# Side-chain replacements in a minibinder against a Sphingobacterium thioredoxin family protein

The binder covers a surface of a Sphingobacterium thioredoxin family protein made of loops and short stretches of helix. Several acidic side chains lie here, alongside glutamines, a leucine, a valine and a tyrosine. All structures and binding outcomes described below come from computation, not from experiment.

Target sequence: MKPFRKYLWNILALVFFSCQGEASYDAPQKVSIEPALSDYEFIDIAGARHLLNDVKAENKLLIFYDPEGLQSQQQIAEMKKSTQLADLIKEERLRVVAICPVGDLNDWNTYKNTIPAQWINGFDIKGEASKKEFFAIKSYPTLLLINENNELLKRDADFQSLLLALDK

Starting binder, 77 residues: LEEIIRQLEAMLAELMRMYQYDAAEIDANYGDGEEGERRRRALRAAYERIMFPLRMALYAYRSLYRAEQAARGLLNN

Structure prediction before any mutation:
Amino acid sequence: MKPFRKYLWNILALVFFSCQGEASYDAPQKVSIEPALSDYEFIDIAGARHLLNDVKAENKLLIFYDPEGLQSQQQIAEMKKSTQLADLIKEERLRVVAICPVGDLNDWNTYKNTIPAQWINGFDIKGEASKKEFFAIKSYPTLLLINENNELLKRDADFQSLLLALDK
Amino acid sequence: LEEIIRQLEAMLAELMRMYQYDAAEIDANYGDGEEGERRRRALRAAYERIMFPLRMALYAYRSLYRAEQAARGLLNN
Repeated sequence: MKPFRKYLWNILALVFFSCQGEASYDAPQKVSIEPALSDYEFIDIAGARHLLNDVKAENKLLIFYDPEGLQSQQQIAEMKKSTQLADLIKEERLRVVAICPVGDLNDWNTYKNTIPAQWINGFDIKGEASKKEFFAIKSYPTLLLINENNELLKRDADFQSLLLALDK
Repeated sequence: LEEIIRQLEAMLAELMRMYQYDAAEIDANYGDGEEGERRRRALRAAYERIMFPLRMALYAYRSLYRAEQAARGLLNN
């Protein structure tokens, strides 16, 4: 019925598949089209594994931090002092998820006590955080505000700007 | 590998001490005002430009050392 047109299309597909297979060291972002947070895994201080998508809250403030970084330490200190943040957490309107994506588990265990018990403190066990385009990590700290559906509300290193976005 | 790790740790400790001294001078001269905060932010950025790559190197060497120790455990059983 249409065998020659079918074969021509199959030949073209083989050429594209062969070229993509060699040229695409996963450079094509087919995985990045999926919501990046649905499969992002971290480990907590008790050693339990979690998916970020399983963290339920009206809003989530993600902070990717370097525990020995001067800028990360300063940002964490400012967040600890914020009565507005503390009130949002107490009212269950916001959860803070602090993830260490540098070093290995032994390095993280040395310094993880800088994170308050009221926040989720985790480690990037699979090393995937810097590879996720959704996170767009360029430096530490990196802060993201996401809603209950894990949709990005605001990306900004400035903690106060992220809190202002919640007031709206 | 241990010696390289110790040297990196010592360098980072000295840089931290130097940072803390300089930060205390800013506190003494400018206090908690806007000028003090601007100077402290700039100080942190300047020191992190040096310290961050050293800290990443330290983590990489620690990882290699731990992998080497695990491999020796398998050989020495």

At the outset, the binder's second helix supplies most contacts, running from target L70 and Q74 past Y140 and V102 to D104 and D107. M16 and Y19 of its first helix also touch L70. Each design makes replacements in the current lead, initially the starting binder, and is compared with it. Replacements always refer to the binder.

## 1. R62L and R66Q

R62L with R66Q is predicted to destabilize the complex severely. In the current lead, these second-helix arginines form salt bridges, R62 with target D107 and R66 with D104 and D107, while R66 also rests against N106. The variant has no reliable binding pose. Neither leucine nor glutamine is charged, so the acidic patch probably loses its electrostatic partners.

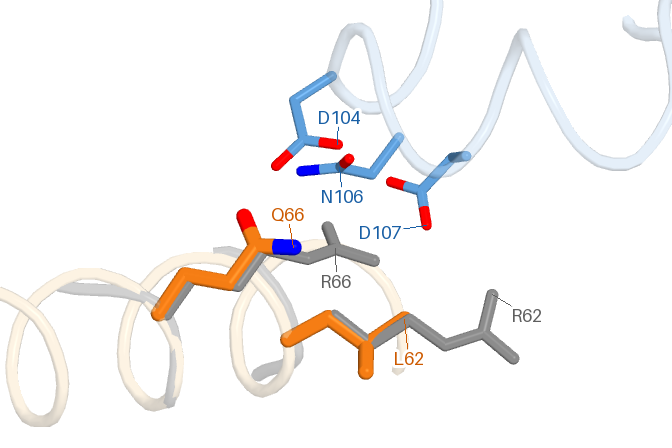
R62L and R66Q overlaid on the earlier pose near target D104, N106 and D107, with old side chains gray, new ones orange and target residues blue. Dashes in these pictures mark polar contacts in a single prediction; the text follows the consensus of the predictions, so the two can differ.

## 2. M11E and M16Q

Together, M11E and M16Q are predicted to stabilize the complex, and this design becomes the current lead. Both sit in the first helix. Position 11 has no lasting target contact before or after, and Q16 only grazes target L70, against which methionine packed. The binder also repositions. These contacts do not explain the gain, though they suggest that methionine is dispensable at 16.

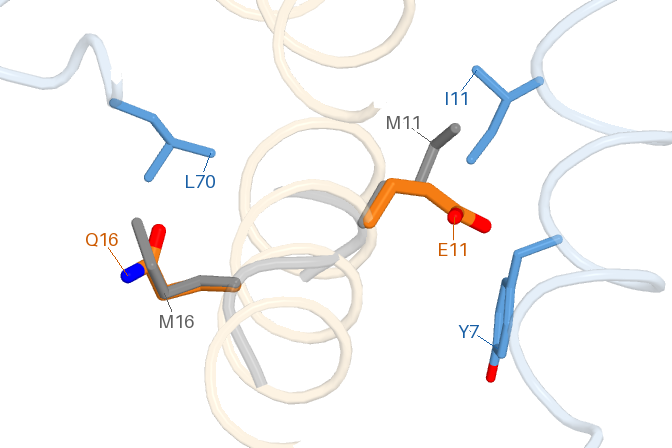
M16Q and M11E near target Y7, I11 and L70, with the old binder overlaid on the new pose.

## 3. Y59S and R62N

A large destabilization is predicted for Y59S with R62N. Binder Y59 lies against target V102, G103 and D107, and R62 pairs with D107. Serine cannot cover the same area as an aromatic ring, and asparagine is short and neutral. Either loss could explain why the variant finds no dependable pose.

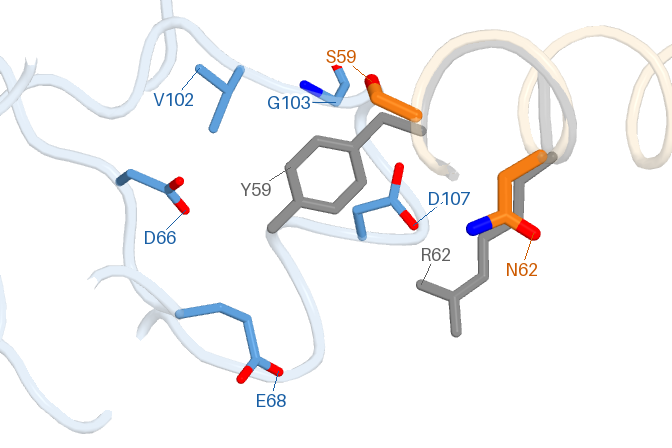
Y59S and R62N overlaid on the earlier pose near target D66, E68, V102, G103 and D107.

## 4. M18A and E25Q

M18A and E25Q leave the predicted stability essentially unchanged, and the current lead is kept. In the first helix, alanine gives up the packing of M18 against target F4, while position 25 stays clear of the target. The pose moves, but the F4 contact appears to contribute little.

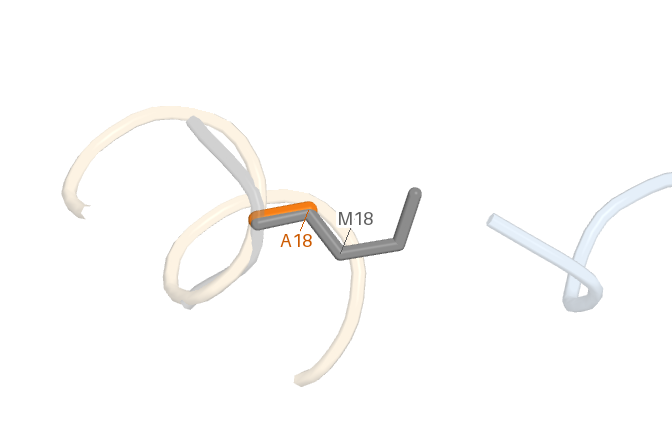
M18A, with the old binder overlaid on the new pose and no target residue close enough to draw.

## 5. E25M and R62N

Combining E25M with R62N is predicted to destabilize the complex greatly, leaving no trustworthy pose. Binder E25 has no persistent target contact and tolerated glutamine in design 4. Suspicion therefore falls on the loss of the R62 salt bridge to target D107, although an effect of methionine is not excluded.

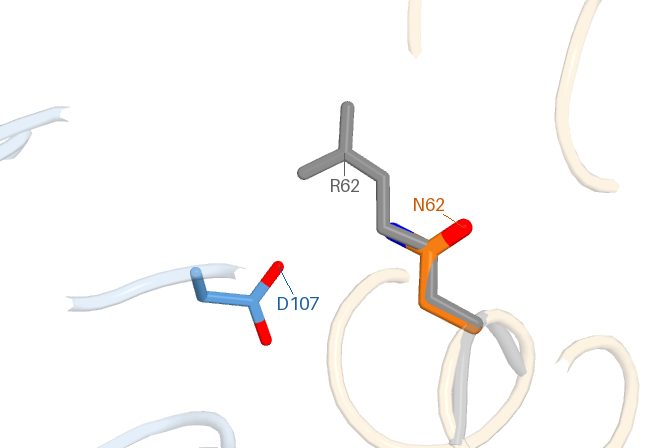
R62N overlaid on the earlier pose beside target D107.

## 6. R44K and P53V

With R44K and P53V, the complex is predicted to be far less stable. Binder R44 packs against target L70 and Q74, whereas P53 makes no regular contact. No reliable pose emerges. Lysine keeps the charge but lacks arginine's broad, flat guanidinium group, and removing a proline may reshape the second helix, so either could be responsible.

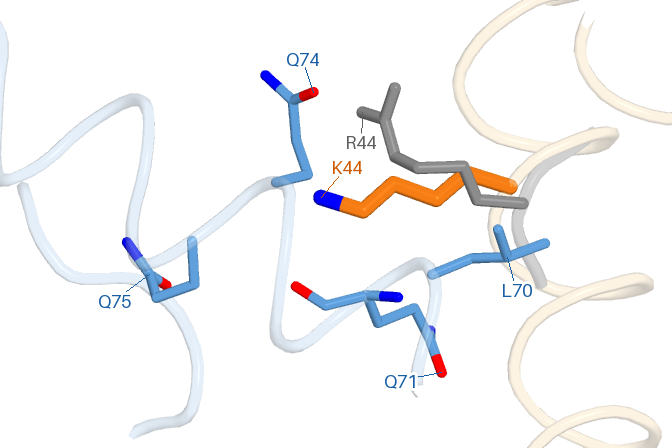
R44K overlaid on the earlier pose near target L70, Q71, Q74 and Q75.

## 7. E25Q and L54I

E25Q with L54I is predicted neither to stabilize nor to destabilize the complex appreciably, so the current lead stands. Neither position holds a target contact before or after, consistent with tolerance of these conservative replacements. Elsewhere, binder E48 stops packing against target L70, at no evident cost.

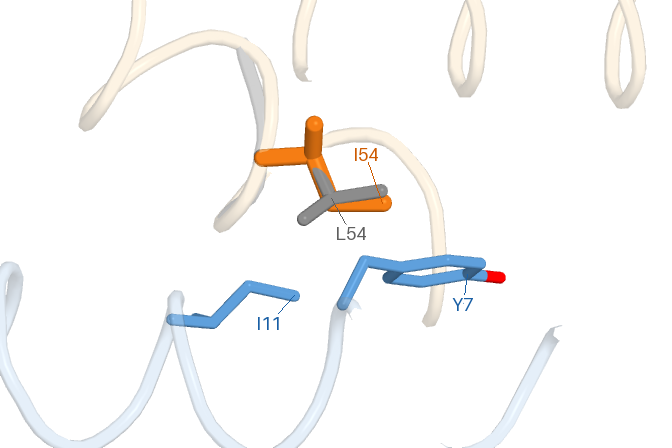
L54I near target Y7 and I11, with the old binder overlaid on the new pose.

## 8. R49N and P53Y

R49N and P53Y are predicted to destabilize the complex sharply. Asparagine loses the faint contact of binder R49 with target E22, and tyrosine at the previously unengaged position 53 packs against target V15. The binder shifts, and its E48 no longer packs on L70. As in design 6, losing the proline may alter the helix; the new hydrophobic contact does not rescue the design.

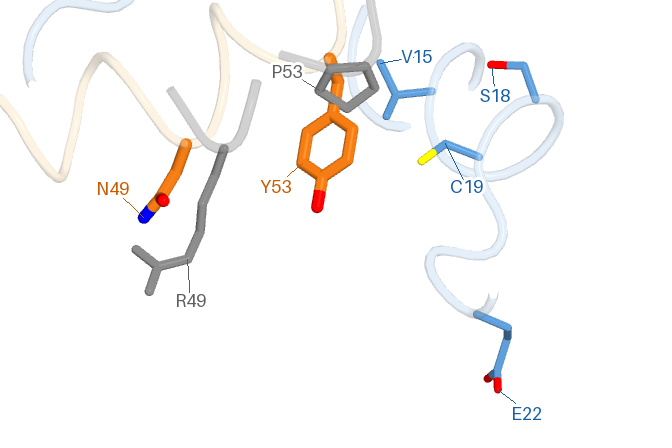
P53Y and R49N near target V15, S18, C19 and E22.

## 9. E48Y and S63K

For E48Y with S63K, a severe loss of complex stability is predicted. Binder E48 fits against target G69, L70 and Q71 and hydrogen-bonds to the L70 backbone, while S63 just brushes D104. The variant cannot be placed with confidence. A bulky ring may fit poorly where the carboxylate meets the backbone, and lysine at 63 may add crowding despite its complementary charge.

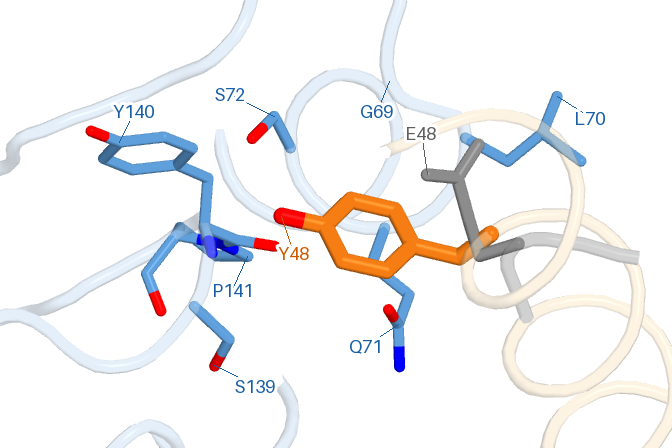
E48Y overlaid on the earlier pose near target G69, L70, Q71 and Y140.

## 10. R55K and R66K

Although both preserve charge, R55K and R66K are predicted to destabilize the complex heavily. Binder R55 forms a salt bridge with target D66 and packs against E68; R66 engages D104, N106 and D107. With lysines, no dependable pose remains. Arginine's longer reach and wider spread of hydrogen-bond donors probably matter at one or both sites.

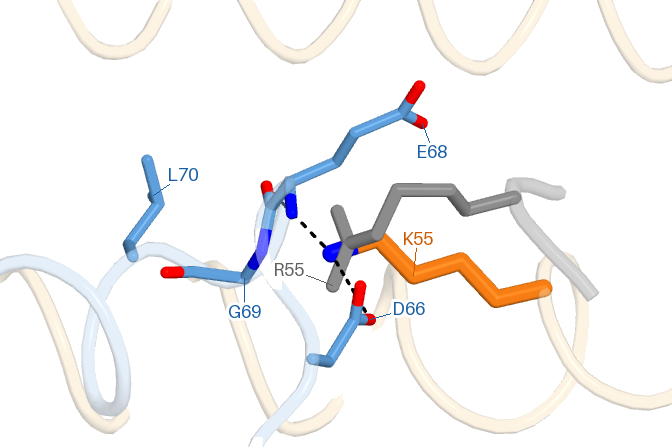
R55K near target D66, E68, G69 and L70.

## 11. E48K and Y59F

The pair E48K and Y59F is predicted to destabilize the complex greatly, with no convincing pose. Lysine cannot accept a hydrogen bond from the target L70 backbone as binder E48 can. Phenylalanine retains the ring that lies on target V102 and G103 but lacks the tyrosine hydroxyl. The charge reversal is a plausible cause, though the two effects are not separated.

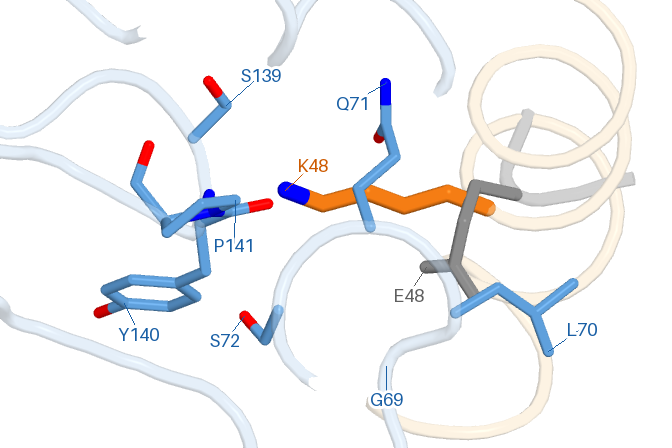
E48K overlaid on the earlier pose near target G69, L70, Q71 and Y140.

## 12. R44Q and M56I

A large predicted destabilization follows R44Q with M56I. Binder Q44 keeps the packing against target L70 but loses Q74, and I56 only skims V102, against which methionine packed. The pose also shifts. Both new side chains are shorter, and isoleucine is branched near the backbone, so insufficient reach may thin the packing at both sites.

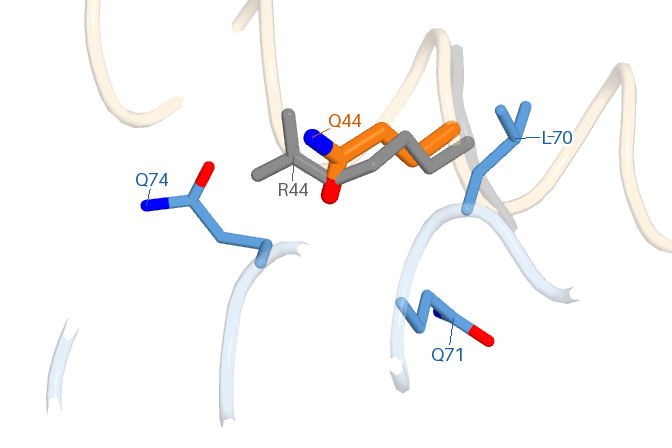
R44Q near target L70, Q71 and Q74.

## 13. A23L and L58S

A23L and L58S are predicted to stabilize the complex, making this design the current lead. Neither first-helix position 23 nor second-helix position 58 holds a target contact before or after. The binder nevertheless settles differently: its Y59 now packs against target E68, and R62 gains a salt bridge to the same glutamate. The benefit is probably indirect and cannot be assigned to either replacement alone.

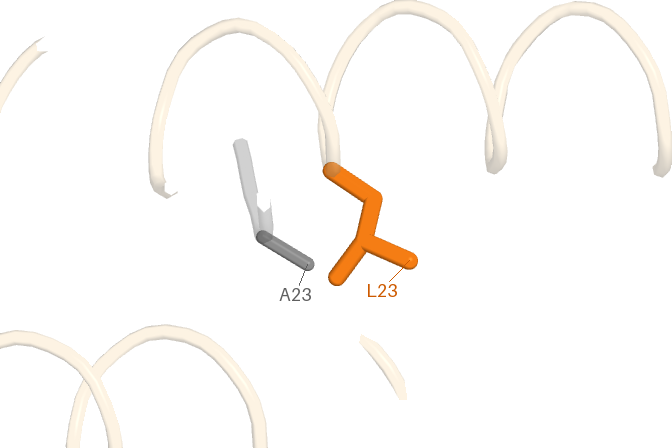
A23L, with no target residue close enough to draw.

## 14. I5V and E48D

With I5V and E48D, the prediction is a more stable complex, and the design takes over as the current lead. Position 5 remains away from the target. Binder E48 hydrogen-bonded to the target L70 backbone but lay near the like-charged D66. D48 keeps that bond and the packing on L70 and Q71, adds hydrogen bonds to the backbone and side chain of Q71, and no longer touches G69 or approaches D66.

The shorter carboxylate seems better placed for these donors, apparently outweighing lost packing of binder M51 on L70 and R55 on D66. A contribution from I5V remains possible.

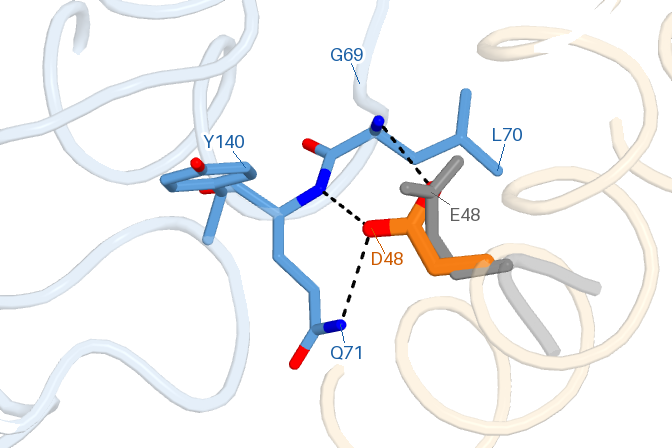
E48D near target G69, L70, Q71 and Y140.

## 15. R44Q and S63A

R44Q paired with S63A is predicted to destabilize the complex. The pose moves, and binder Q44 now retains target Q74 but loses L70, the reverse of design 12. Glutamine thus appears too short to span both. Alanine also removes the hydrogen bond that S63 makes to target D104 in the current lead, leaving only a glancing contact.

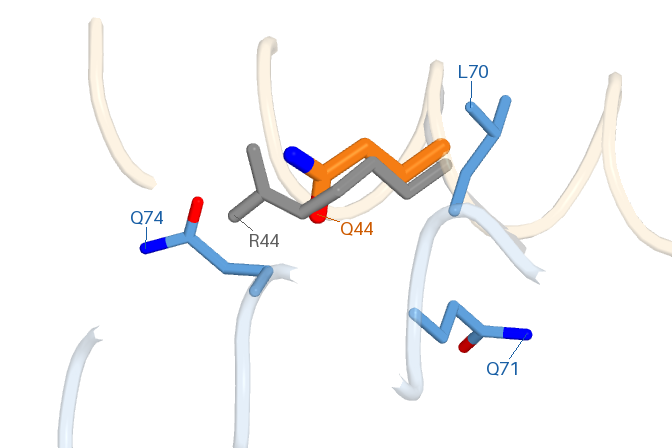
R44Q beside target L70, Q71 and Q74.

## 16. R44D and R62Y

Introducing R44D and R62Y is predicted to destabilize the complex severely, and no reliable pose is found. Aspartate is probably too short to reproduce the packing of binder R44 on target L70 and Q74, and it brings negative charge toward an acidic surface. Tyrosine cannot replace the salt bridges from R62 to target E68 and D107.

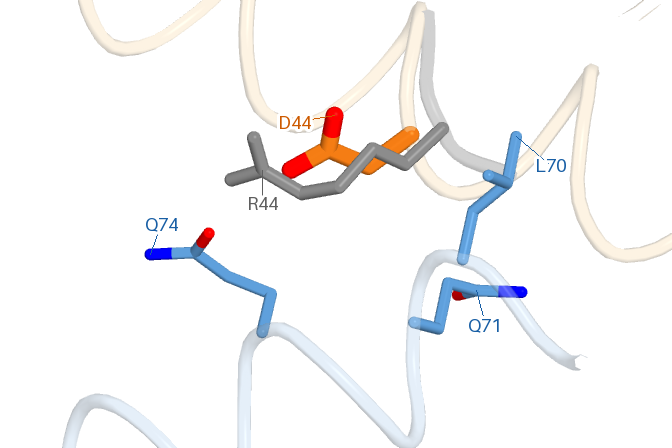
R44D overlaid on the earlier pose near target L70, Q71 and Q74.

## 17. A45K and F52Y

Predicted stability falls steeply with A45K and F52Y. Binder A45 lightly touches target Q71, and F52 packs against Y140. The variant lacks a credible pose. Both replacements add bulk at the interface: lysine may crowd Q71, or the new hydroxyl may be buried without a partner.

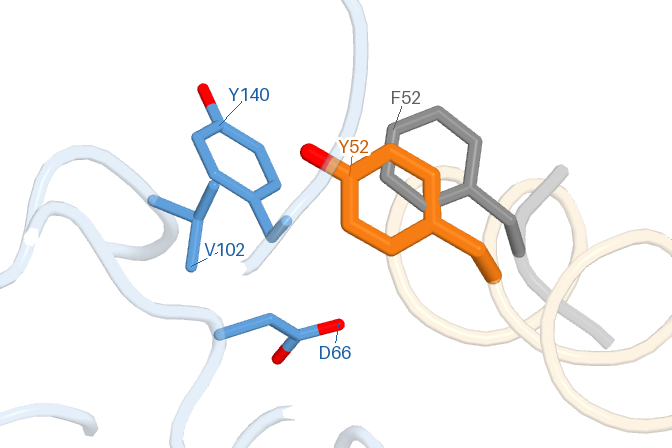
F52Y overlaid on the earlier pose near target D66, V102 and Y140.

## 18. M51F and R66H

M51F with R66H is predicted to destabilize the complex strongly, again without a dependable pose. Binder M51 makes only marginal contact with target L70, where a rigid ring might not fit. Histidine is shorter than R66 and mostly neutral, so it is unlikely to sustain the salt bridges to target D104 and D107.

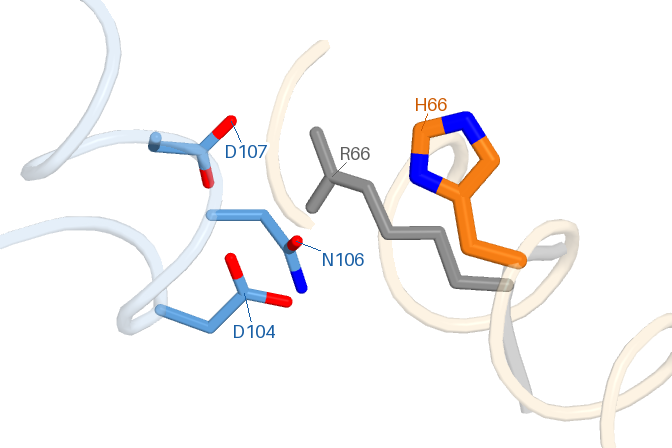
R66H overlaid on the earlier pose near target D104, N106 and D107.

## The resulting binder and the target's preferences

Design 14 is the best overall, carrying I5V, M11E, M16Q, A23L, E48D and L58S. Its modelled interface is confident, and its complex is predicted to be much more stable than the starting one.

Final sequence: LEEIVRQLEAELAELQRMYQYDLAEIDANYGDGEEGERRRRALRAAYDRIMFPLRMASYAYRSLYRAEQAARGLLNN

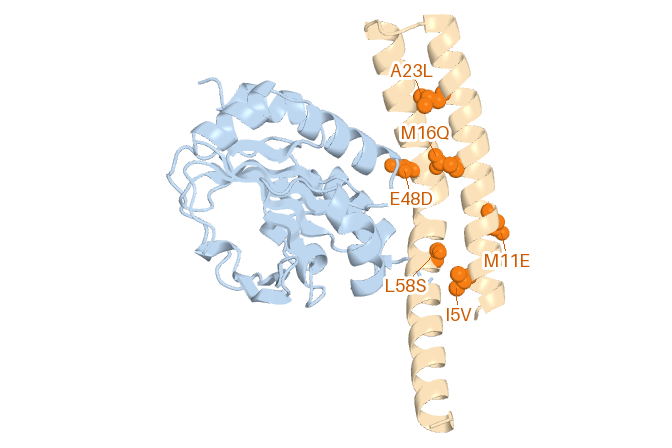
The whole final complex, with the target pale blue, the binder pale orange and side chains that differ from the start as orange spheres.

The predictions favor a helix that presents arginines to the target's acidic residues: R55 to D66, R62 to E68 and D107, and R66 to D104 and D107. Around target L70, they favor a long arginine at binder position 44 that also reaches Q74, and a short aspartate at 48 that hydrogen-bonds to L70 and Q71. Binder Y19 also packs on L70, though it was never varied.

Between these ends, the favored design places binder F52 against target Y140, M56 against V102, and Y59 across E68, V102, G103 and D107 with a hydrogen bond to D66. A small hydroxyl side chain at 63 bonds to target D104.

Because replacements come in pairs, individual preferences remain inferences. The predictions argue against replacing the interface arginines, even with lysine, placing bulky or positive residues at 48, enlarging 45 or 52, shortening 56 or 59, and removing P53. They leave more room at positions with little or no target contact, such as 5, 11, 16, 23 and 58.